Student: The target is a bacterial DUF2283 domain-containing protein, with this sequence: MKFHYYPETDSLYIDLAERPSAESREVAPGVVLDFDAEGRLVGIDIDHASQVADLSRLEAVELPLASLSLER

The starting nanobody is: QVQLQESGGGLVQAGGSLRLSCAASGRTDSLFTMGWFRQAPGKEREFVAAINLYDGTTYDADSVKGRFAISRDNAKNTVYLQMNSLKPEDTAVYYCAAAERYRVGITESQYDYWGQGTQVTVSS

Modelled complex:
């Protein structure tokens, strides 16, 4: 699972799977779900992300992590 | 807002190669994805290849996998389609497309901007 923040547009993409998208659906203003050709969720696109969440903190509780990577 | 200009089309013999280019101009800082679709005479427009402009991830249609490669220019908002081992069935008008959405899409409706197309003709 990857988190991509794009300061130029203040958007956050949550990358759940590597498969391409065949359908996208806006489920709330500024929140779009991407689905593959089989209807499986592959990503979540959040606009105005700094207005929606505190991007300076990330807490994970009980995630079964094998590894964690922070890149710039 | 965003303009796409294709170039590099032409006539080529079967087995040959071509490299298509697409330059994006205007408000390009919101673009995340660029790609190529094609339309042969009498057929619907079909997905060929696309690239995420930020991480370089690519996806190719099965019909061109191993023969075509999409790439990007880091210095400019330009993408390329290297087409090798061309076949007569690759004959089509090739359209550049771009999207403000991060996830590479394979469906026309997922792309916000389109070029006017460039003709590729592969002779036997």
């Amino acid at each position: 699972m990857k988190f991509h923040y794009y300061p130029e547009t203040d958007s956050l993409y949550i990358d759940l799977a590597e498969r391409p998208s065949a359908e996208s659906r806006e489920v709330a203003p500024g929140v779009v779900l991407d689905f593959d050709a089989e209807g499986r969720l592959v990503g979540i696109d959040i606009d105005h992300a700094s207005q929606v969440a505190d991007l300076s903190r990330l807490e994970a509780v009980e995630l079964p992590l094998a590894s964690l990577s922070l890149e710039r | 807002q965003v303009q796409l200009q294709e170039s590099g089309g032409g006539l080529v013999q079967a087995g040959g190669s071509l490299r298509l280019s697409c330059a994006a101009s205007g408000r390009t800082d919101s673009l995340f994805t660029m790609g190529w679709f094609r339309q042969a005479p009498g057929k619907e427009r079909e997905f060929v290849a696309a690239i995420n402009l930020y991480d370089g991830t690519t996806y190719d249609a099965d019909s061109v996998k191993g023969r075509f490669a999409i790439s990007r220019d880091n210095a400019k908002n330009t993408v390329y389609l290297q087409m090798n081992s061309l076949k007569p069935e690759d004959t089509a008008v090739y359209y550049c497309a771009a999207a403000e959405r991060y996830r590479v899409g394979i469906t026309e409706s997922q792309y916000d901007y389109w070029g006017q197309g460039t003709q590729v003709t592969v002779s036997s």

Tutor: All structures here are models, and the binding effects estimated from them have not been tested experimentally.

Student: Numbering sequentially along each chain, the first mutant is I106T in the binder's CDR3. Ile106 rests against target Pro20 and Ala22 and makes a backbone hydrogen bond with Ser21. What happens?

Tutor: Predicted binding is essentially unchanged, so the starting design remains the current lead. Threonine keeps the Pro20 contact and backbone pairing. It loses Ala22, but an added hydrogen bond to the Ser21 backbone may compensate.

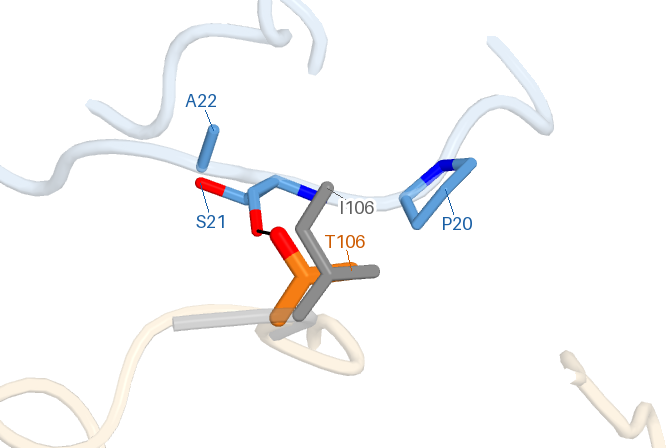
I106T beside target Pro20, Ser21 and Ala22, with the old side chain gray, the new one orange and target residues blue. These views use one predicted model apiece and draw its polar contacts as dashes; the text counts only contacts that most of the models share.

Student: Next is R103V, also in CDR3. Arg103 forms a salt bridge with target Asp15, hydrogen-bonds to Tyr13 and the backbones of Ala17 and Val42, and lies against Pro20, Ser21 and Asp34.

Tutor: Predicted affinity falls, and the mutant has no reliable modeled position on the target. Valine is short and nonpolar, so it probably offers nothing in exchange for those polar interactions.

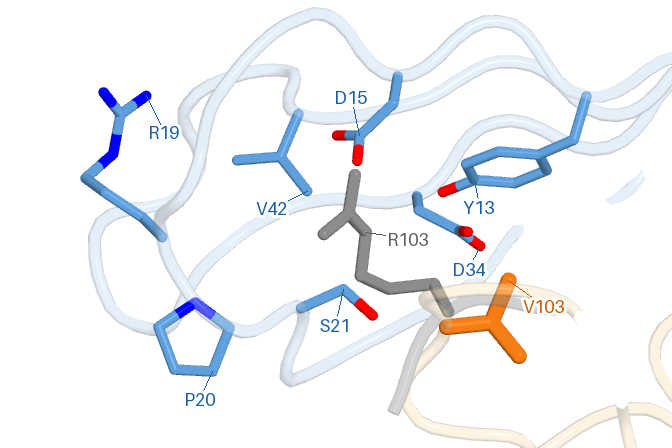
R103V with target Tyr13, Asp15, Asp34 and Val42.

Student: What about Y54A in CDR2, where the tyrosine leans on target Tyr6?

Tutor: Predicted binding stays about the same. Alanine makes no lasting contact, and binder Arg103 loses touch with target Pro20. The ring at 54 seems dispensable in this design.

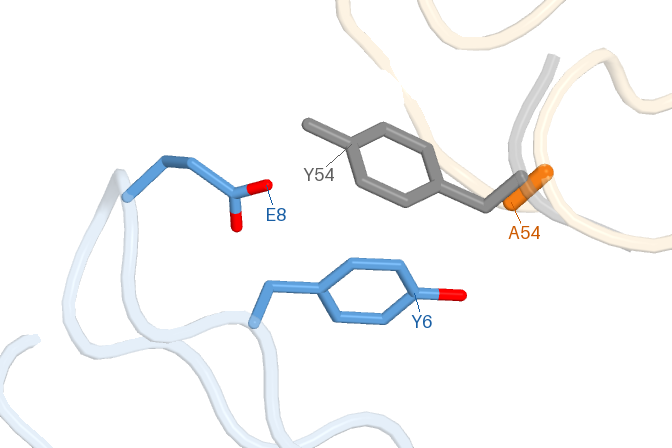
Y54A near target Tyr6 and Glu8.

Student: T107I replaces a CDR3 threonine that hydrogen-bonds to the backbone of target Ala22.

Tutor: Here predicted binding is reduced, and the complex cannot be modeled with confidence. Isoleucine has no hydroxyl and adds bulk beside the target's strand. Crowding is a plausible cause, though this mutant cannot separate the two effects.

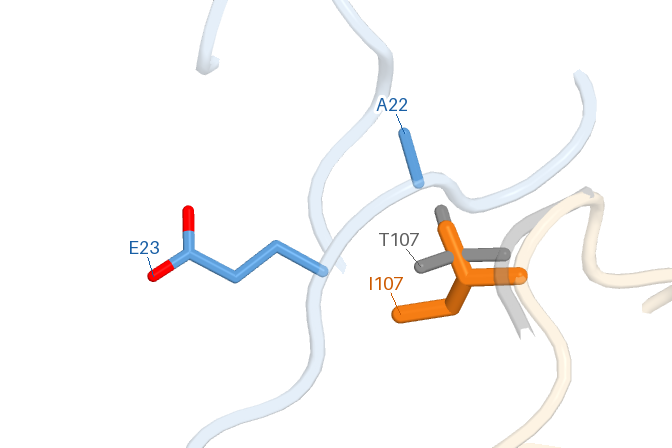
T107I beside target Ala22 and Glu23.

Student: In CDR1, Ser30 only grazes target Thr9. What does S30F do?

Tutor: It leaves predicted affinity about level. The ring settles against target Glu8 and Thr9, while binder Tyr54 moves to target His4 and both it and binder Tyr102 lose contact with Tyr6. The gains and losses may cancel.

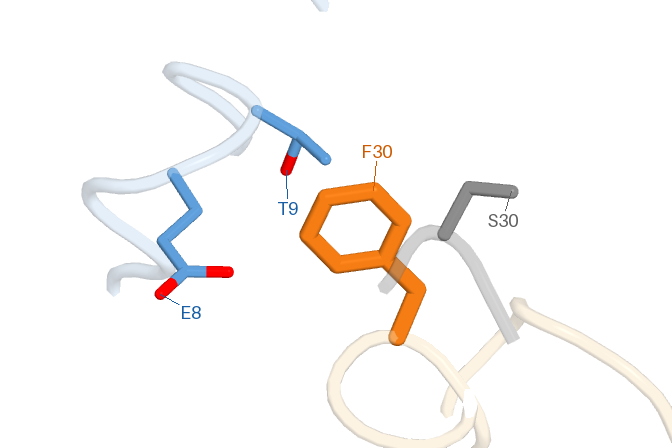
S30F beside target Glu8 and Thr9.

Student: Tyr59 in CDR2 sits against target Pro20. How does Y59N fare?

Tutor: There is no appreciable change in predicted binding. Asparagine hardly reaches Pro20, and contacts lapse between binder Phe32 and target Tyr6, binder Tyr102 and target His4, and binder Arg103 and Pro20. Apparently these contribute little here.

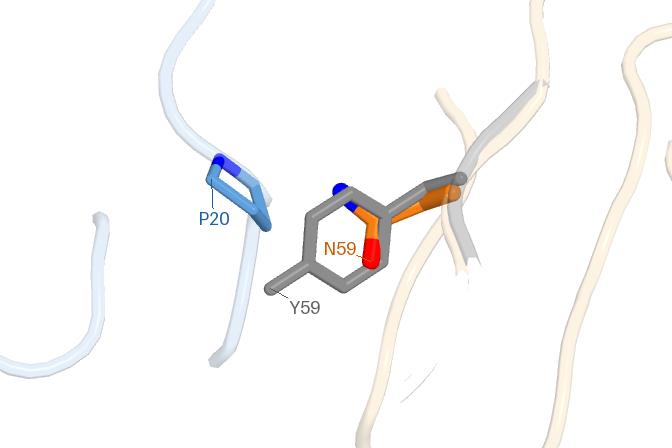
Y59N next to target Pro20.

Student: And Y59H, at that same contact with Pro20?

Tutor: Predicted binding is again about unchanged. Histidine keeps the contact, as one might expect of another flat ring facing proline.

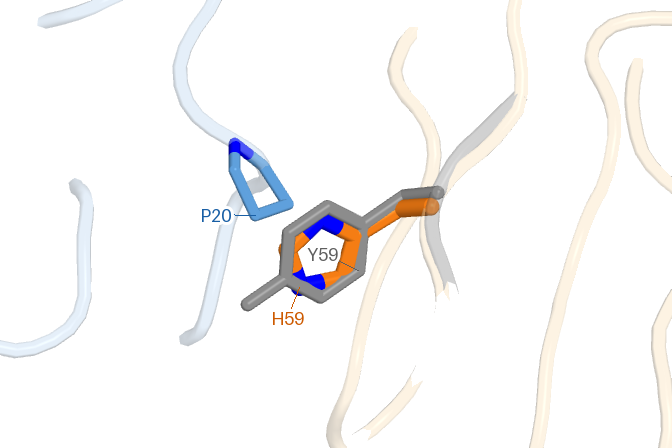
Y59H next to target Pro20.

Student: The next mutant combines F32I, R103Q and G105D. Phe32 in CDR1 touches target Tyr6, Arg103 pairs with target Asp15 amid its other contacts, and Gly105 in CDR3 brushes target Ser21.

Tutor: Predicted affinity falls, with no dependable binding arrangement. Removing a positive charge and adding a negative one near target Asp15 and Asp34 could be unfavorable, but no single replacement can be blamed.

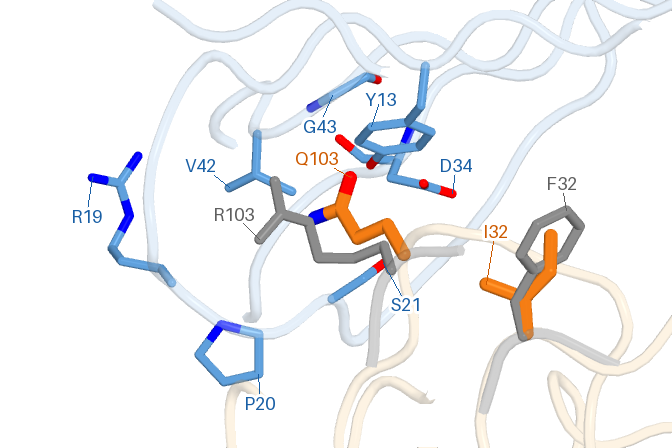
R103Q and F32I, laid onto the earlier design's pose, with target Tyr13, Asp34 and Val42.

Student: What about R103K alone, exchanging the arginine that reaches target Asp15 and Tyr13 for lysine?

Tutor: Predicted affinity rises, and this becomes the current lead. Lysine keeps the Asp15 salt bridge, lies against Tyr13, Asp34 and Val42, and hydrogen-bonds to the backbones of Ala17 and Arg19. The hydrogen bonds to Tyr13 and Val42 are gone, so the advantage may be fit: a compact charged tip could suit this loop better than arginine's broad one.

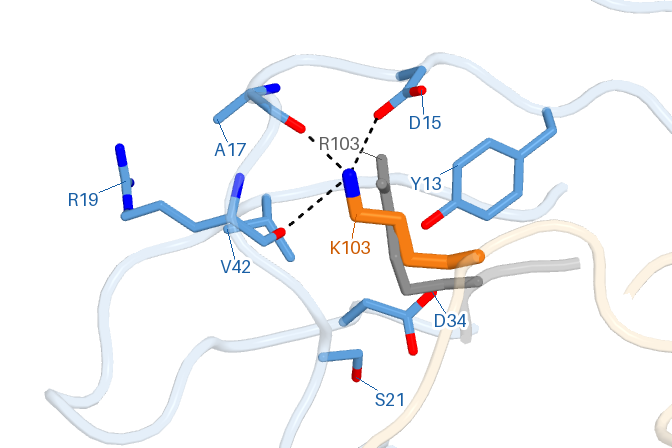
R103K with target Tyr13, Asp15, Ala17, Arg19, Asp34 and Val42.

Student: On that lead comes I106H, replacing the isoleucine that covers target Pro20 and Ala22 and pairs with the Ser21 backbone.

Tutor: Predicted binding is greatly reduced, and no trustworthy complex emerges. Since threonine was tolerated, polarity alone is an unlikely cause. Isoleucine and threonine both branch at the beta carbon, which favors an extended backbone, whereas histidine's wider ring may disturb the pairing.

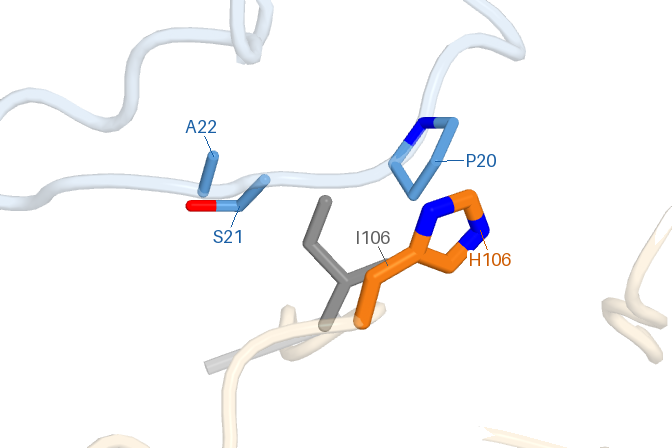
I106H beside target Pro20, Ser21 and Ala22.

Student: Now take F32Y, G105E and I106L together. The old residues touch target Tyr6, skim Ser21, and pair with Ser21 between Pro20 and Ala22, respectively.

Tutor: This combination lowers predicted affinity and leaves the binder's placement uncertain. Glutamate might be repelled by target Asp34, and leucine lacks the beta branch, but their effects cannot be separated from each other or from F32Y.

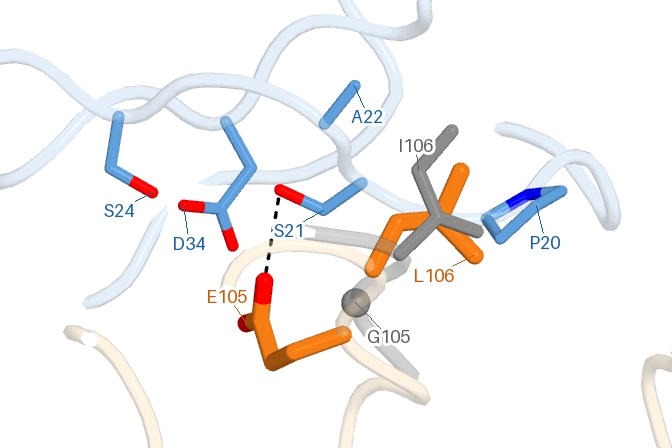
I106L and G105E with target Pro20, Ser21, Ala22, Ser24 and Asp34.

Student: Y59L puts leucine in place of the tyrosine against target Pro20. What follows?

Tutor: Predicted binding is reduced, although leucine still lies against Pro20. Asparagine was tolerated with less contact, so the contacts do not explain this result.

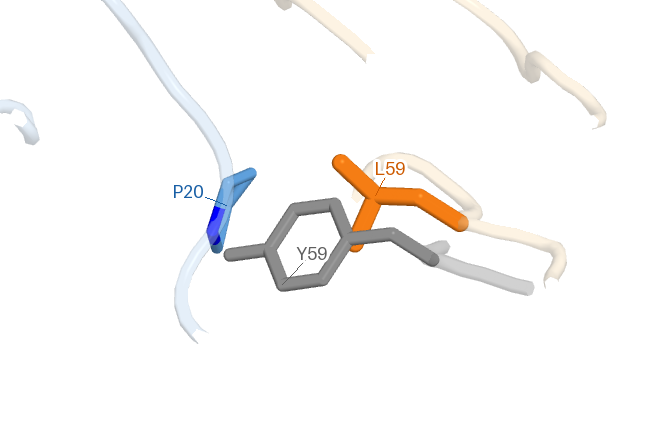
Y59L next to target Pro20.

Student: What about G105L, at the glycine that just brushes target Ser21?

Tutor: Predicted binding is improved, making this the current lead, with Lys103 and Leu105. Leucine only lightly touches target Ser21, Ser24 and Asp34, but binder Arg101 gains a salt bridge with target Asp45. The benefit may be indirect, with a less flexible residue helping to position CDR3.

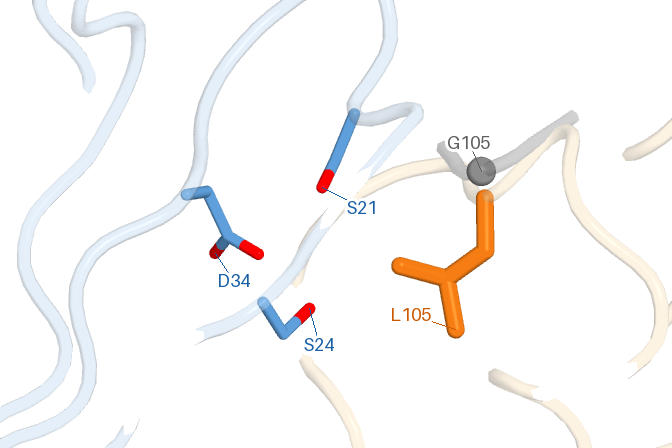
G105L near target Ser21, Ser24 and Asp34.

Student: Next are Y54M, Y59P and T107S together. In the current lead, Tyr54 touches target Tyr6 and hydrogen-bonds to Glu8, Tyr59 meets Pro20, and Thr107 bonds to the Ala22 backbone.

Tutor: Predicted affinity falls sharply. Methionine keeps Tyr6 but loses Glu8, proline scarcely reaches Pro20, and serine touches Ala22 without the hydrogen bond. Proline might also distort the binder's backbone, though the cause is not isolated.

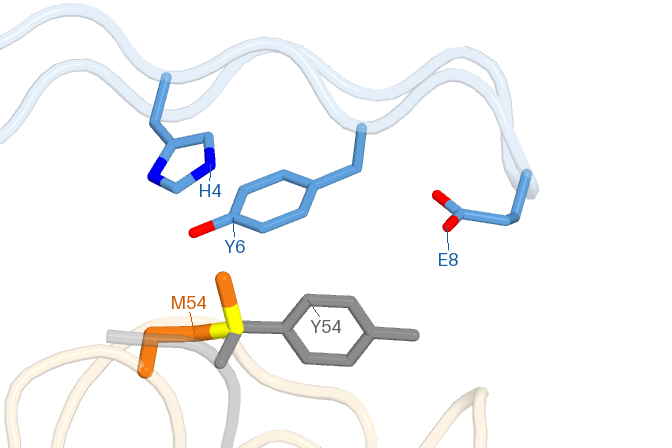
Y54M with target His4, Tyr6 and Glu8.

Student: And K103T? The lysine now forms the salt bridge with target Asp15, bonds to the Ala17 backbone, and touches Tyr13, Ser21, Asp34 and Val42.

Tutor: Predicted binding is about unchanged, and the lead keeps lysine. Threonine retains only the Tyr13 contact, so the salt bridge is not essential here. The contacts leave unexplained why threonine is tolerated when the similarly sized valine was not. Its hydroxyl may suit the polar surroundings, or the lead with Leu105 may depend less on this position.

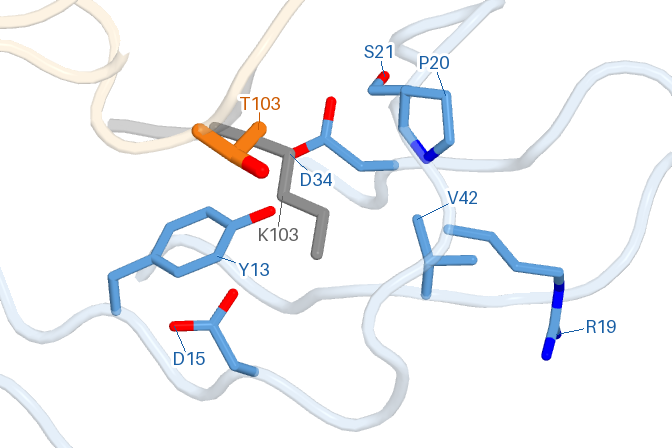
K103T with target Tyr13, Asp15, Asp34 and Val42.

Student: Another mutant combines D55Q, Y102M and K103D. Asp55 in CDR2 forms a salt bridge with target Lys2. Tyr102 in CDR3 lies against target Tyr6, Tyr13 and Asp45 and hydrogen-bonds to Thr9 and Ser11. Lys103 pairs with target Asp15.

Tutor: The fall in predicted affinity is large, and the models give no credible complex. Methionine lacks the ring and hydroxyl behind Tyr102's contacts, and aspartate at 103 would face acidic Asp15 and Asp34. Either could matter, as could the lost Lys2 pairing.

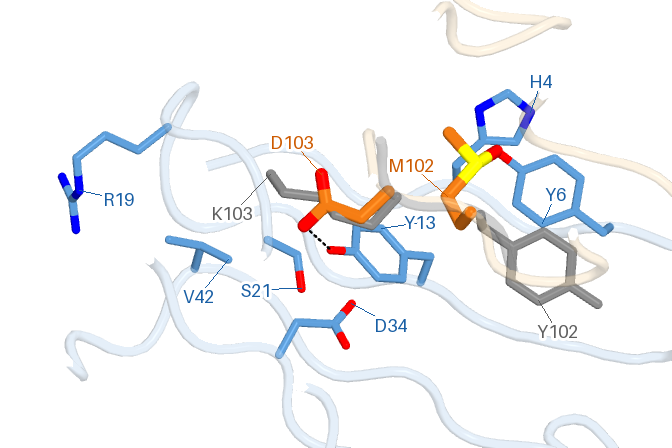
K103D and Y102M with target His4, Tyr6, Tyr13, Asp34 and Val42.

Student: What about N52I, Y54N and K103Y? Asn52 in CDR2 grazes target Tyr6, Tyr54 contacts Tyr6 and Glu8, and Lys103 reaches Asp15.

Tutor: Predicted binding is strongly reduced, again without a reliable placement. A rigid ring may fit poorly where the slender lysine lay, but the CDR2 replacements could be responsible too.

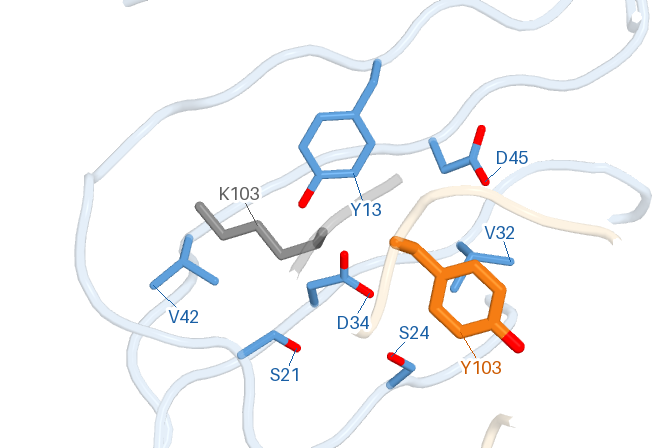
K103Y with target Tyr13, Val32, Asp34, Val42 and Asp45.

Student: Now consider D29F, D55Y and T107G. Asp29 in CDR1 has no consistent target contact, Asp55 pairs with target Lys2, and Thr107 hydrogen-bonds to the target's Ala22 backbone.

Tutor: Predicted affinity rises, and all three join the current lead. Tyr55 gives up the salt bridge but rests against target His4 and hydrogen-bonds to it. Phe29 skims Glu8, and Gly107 lightly touches Ser21 and Ala22. Binder Gln110 gains contact with target Glu23, while binder Tyr54 leaves Tyr6. The His4 contact or extra room at 107 could help, but neither is isolated. The threonine's hydrogen bond is evidently dispensable here, which fits crowding as the problem with isoleucine.

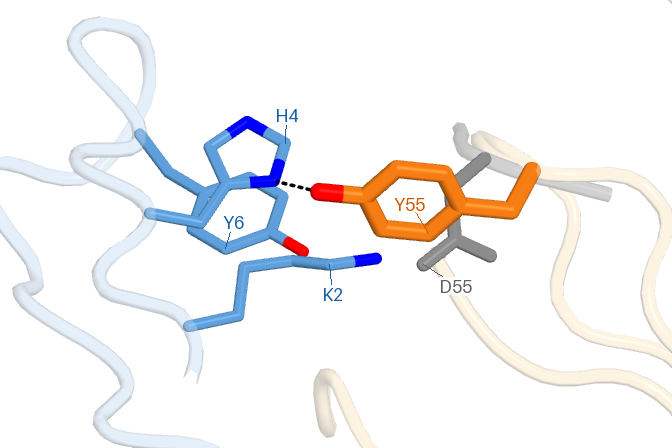
D55Y with target Lys2, His4 and Tyr6.

Student: What does E100S do? This CDR3 glutamate makes no sustained contact with the target.

Tutor: Predicted binding is effectively unchanged. Serine makes no lasting contact either, which probably explains the indifference, and the lead keeps glutamate.

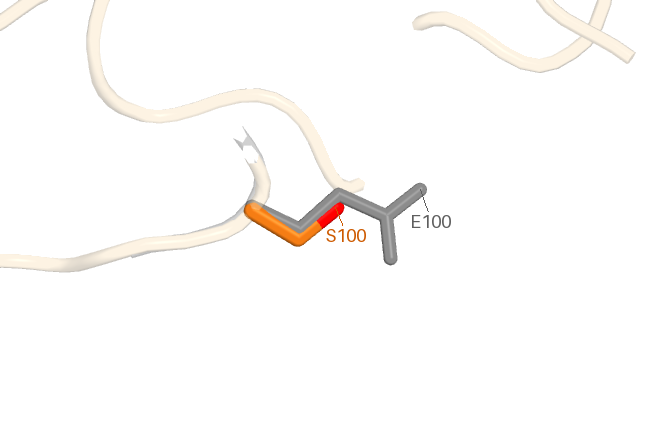
E100S, with no target residue close enough to be drawn.

Student: Which design is best overall?

Tutor: The one carrying D29F, D55Y, R103K, G105L and T107G. Its predicted binding is greatly improved over the start, though the modeled interface is only moderately confident. Its sequence is: QVQLQESGGGLVQAGGSLRLSCAASGRTFSLFTMGWFRQAPGKEREFVAAINLYYGTTYDADSVKGRFAISRDNAKNTVYLQMNSLKPEDTAVYYCAAAERYKVLIGESQYDYWGQGTQVTVSS

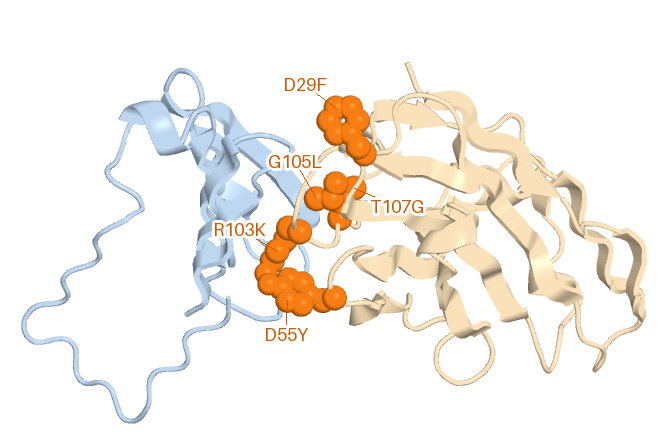
The final complex, with the target pale blue, the binder pale orange and side chains that differ from the start as orange spheres.

Student: So what does this target want from a binder?

Tutor: The predictions favor an interface carried by CDR3. Binder Val104 and Ile106 make backbone hydrogen bonds with target Ser21, and 106 appears to prefer a beta-branched residue. Lysine at 103 reaches target Asp15 and the Ala17 and Arg19 backbones, although threonine can substitute. Leucine at 105 is favored over glycine, perhaps by positioning the loop.

Binder Arg101 supplies a positive charge for target Asp34 and Asp45, Tyr102 sets its ring against target Tyr6 and Tyr13 and bonds to Thr9 and Ser11, and Gln110 bonds to target Ser21 and Ser24. None of these three was varied alone. Tyrosine at binder position 55, facing target His4, and glycine at 107 are favored only as part of a combination with Phe29. Binder positions 30, 54 and 100 each tolerate the single replacement tried, and 59 accepts tyrosine, histidine or asparagine.

The predictions argue against histidine at 106, isoleucine at 107, valine at 103 and leucine at 59. Acidic residues at 103 or 105 also look unfavorable beside the target's aspartates, though that evidence comes only from combined mutants.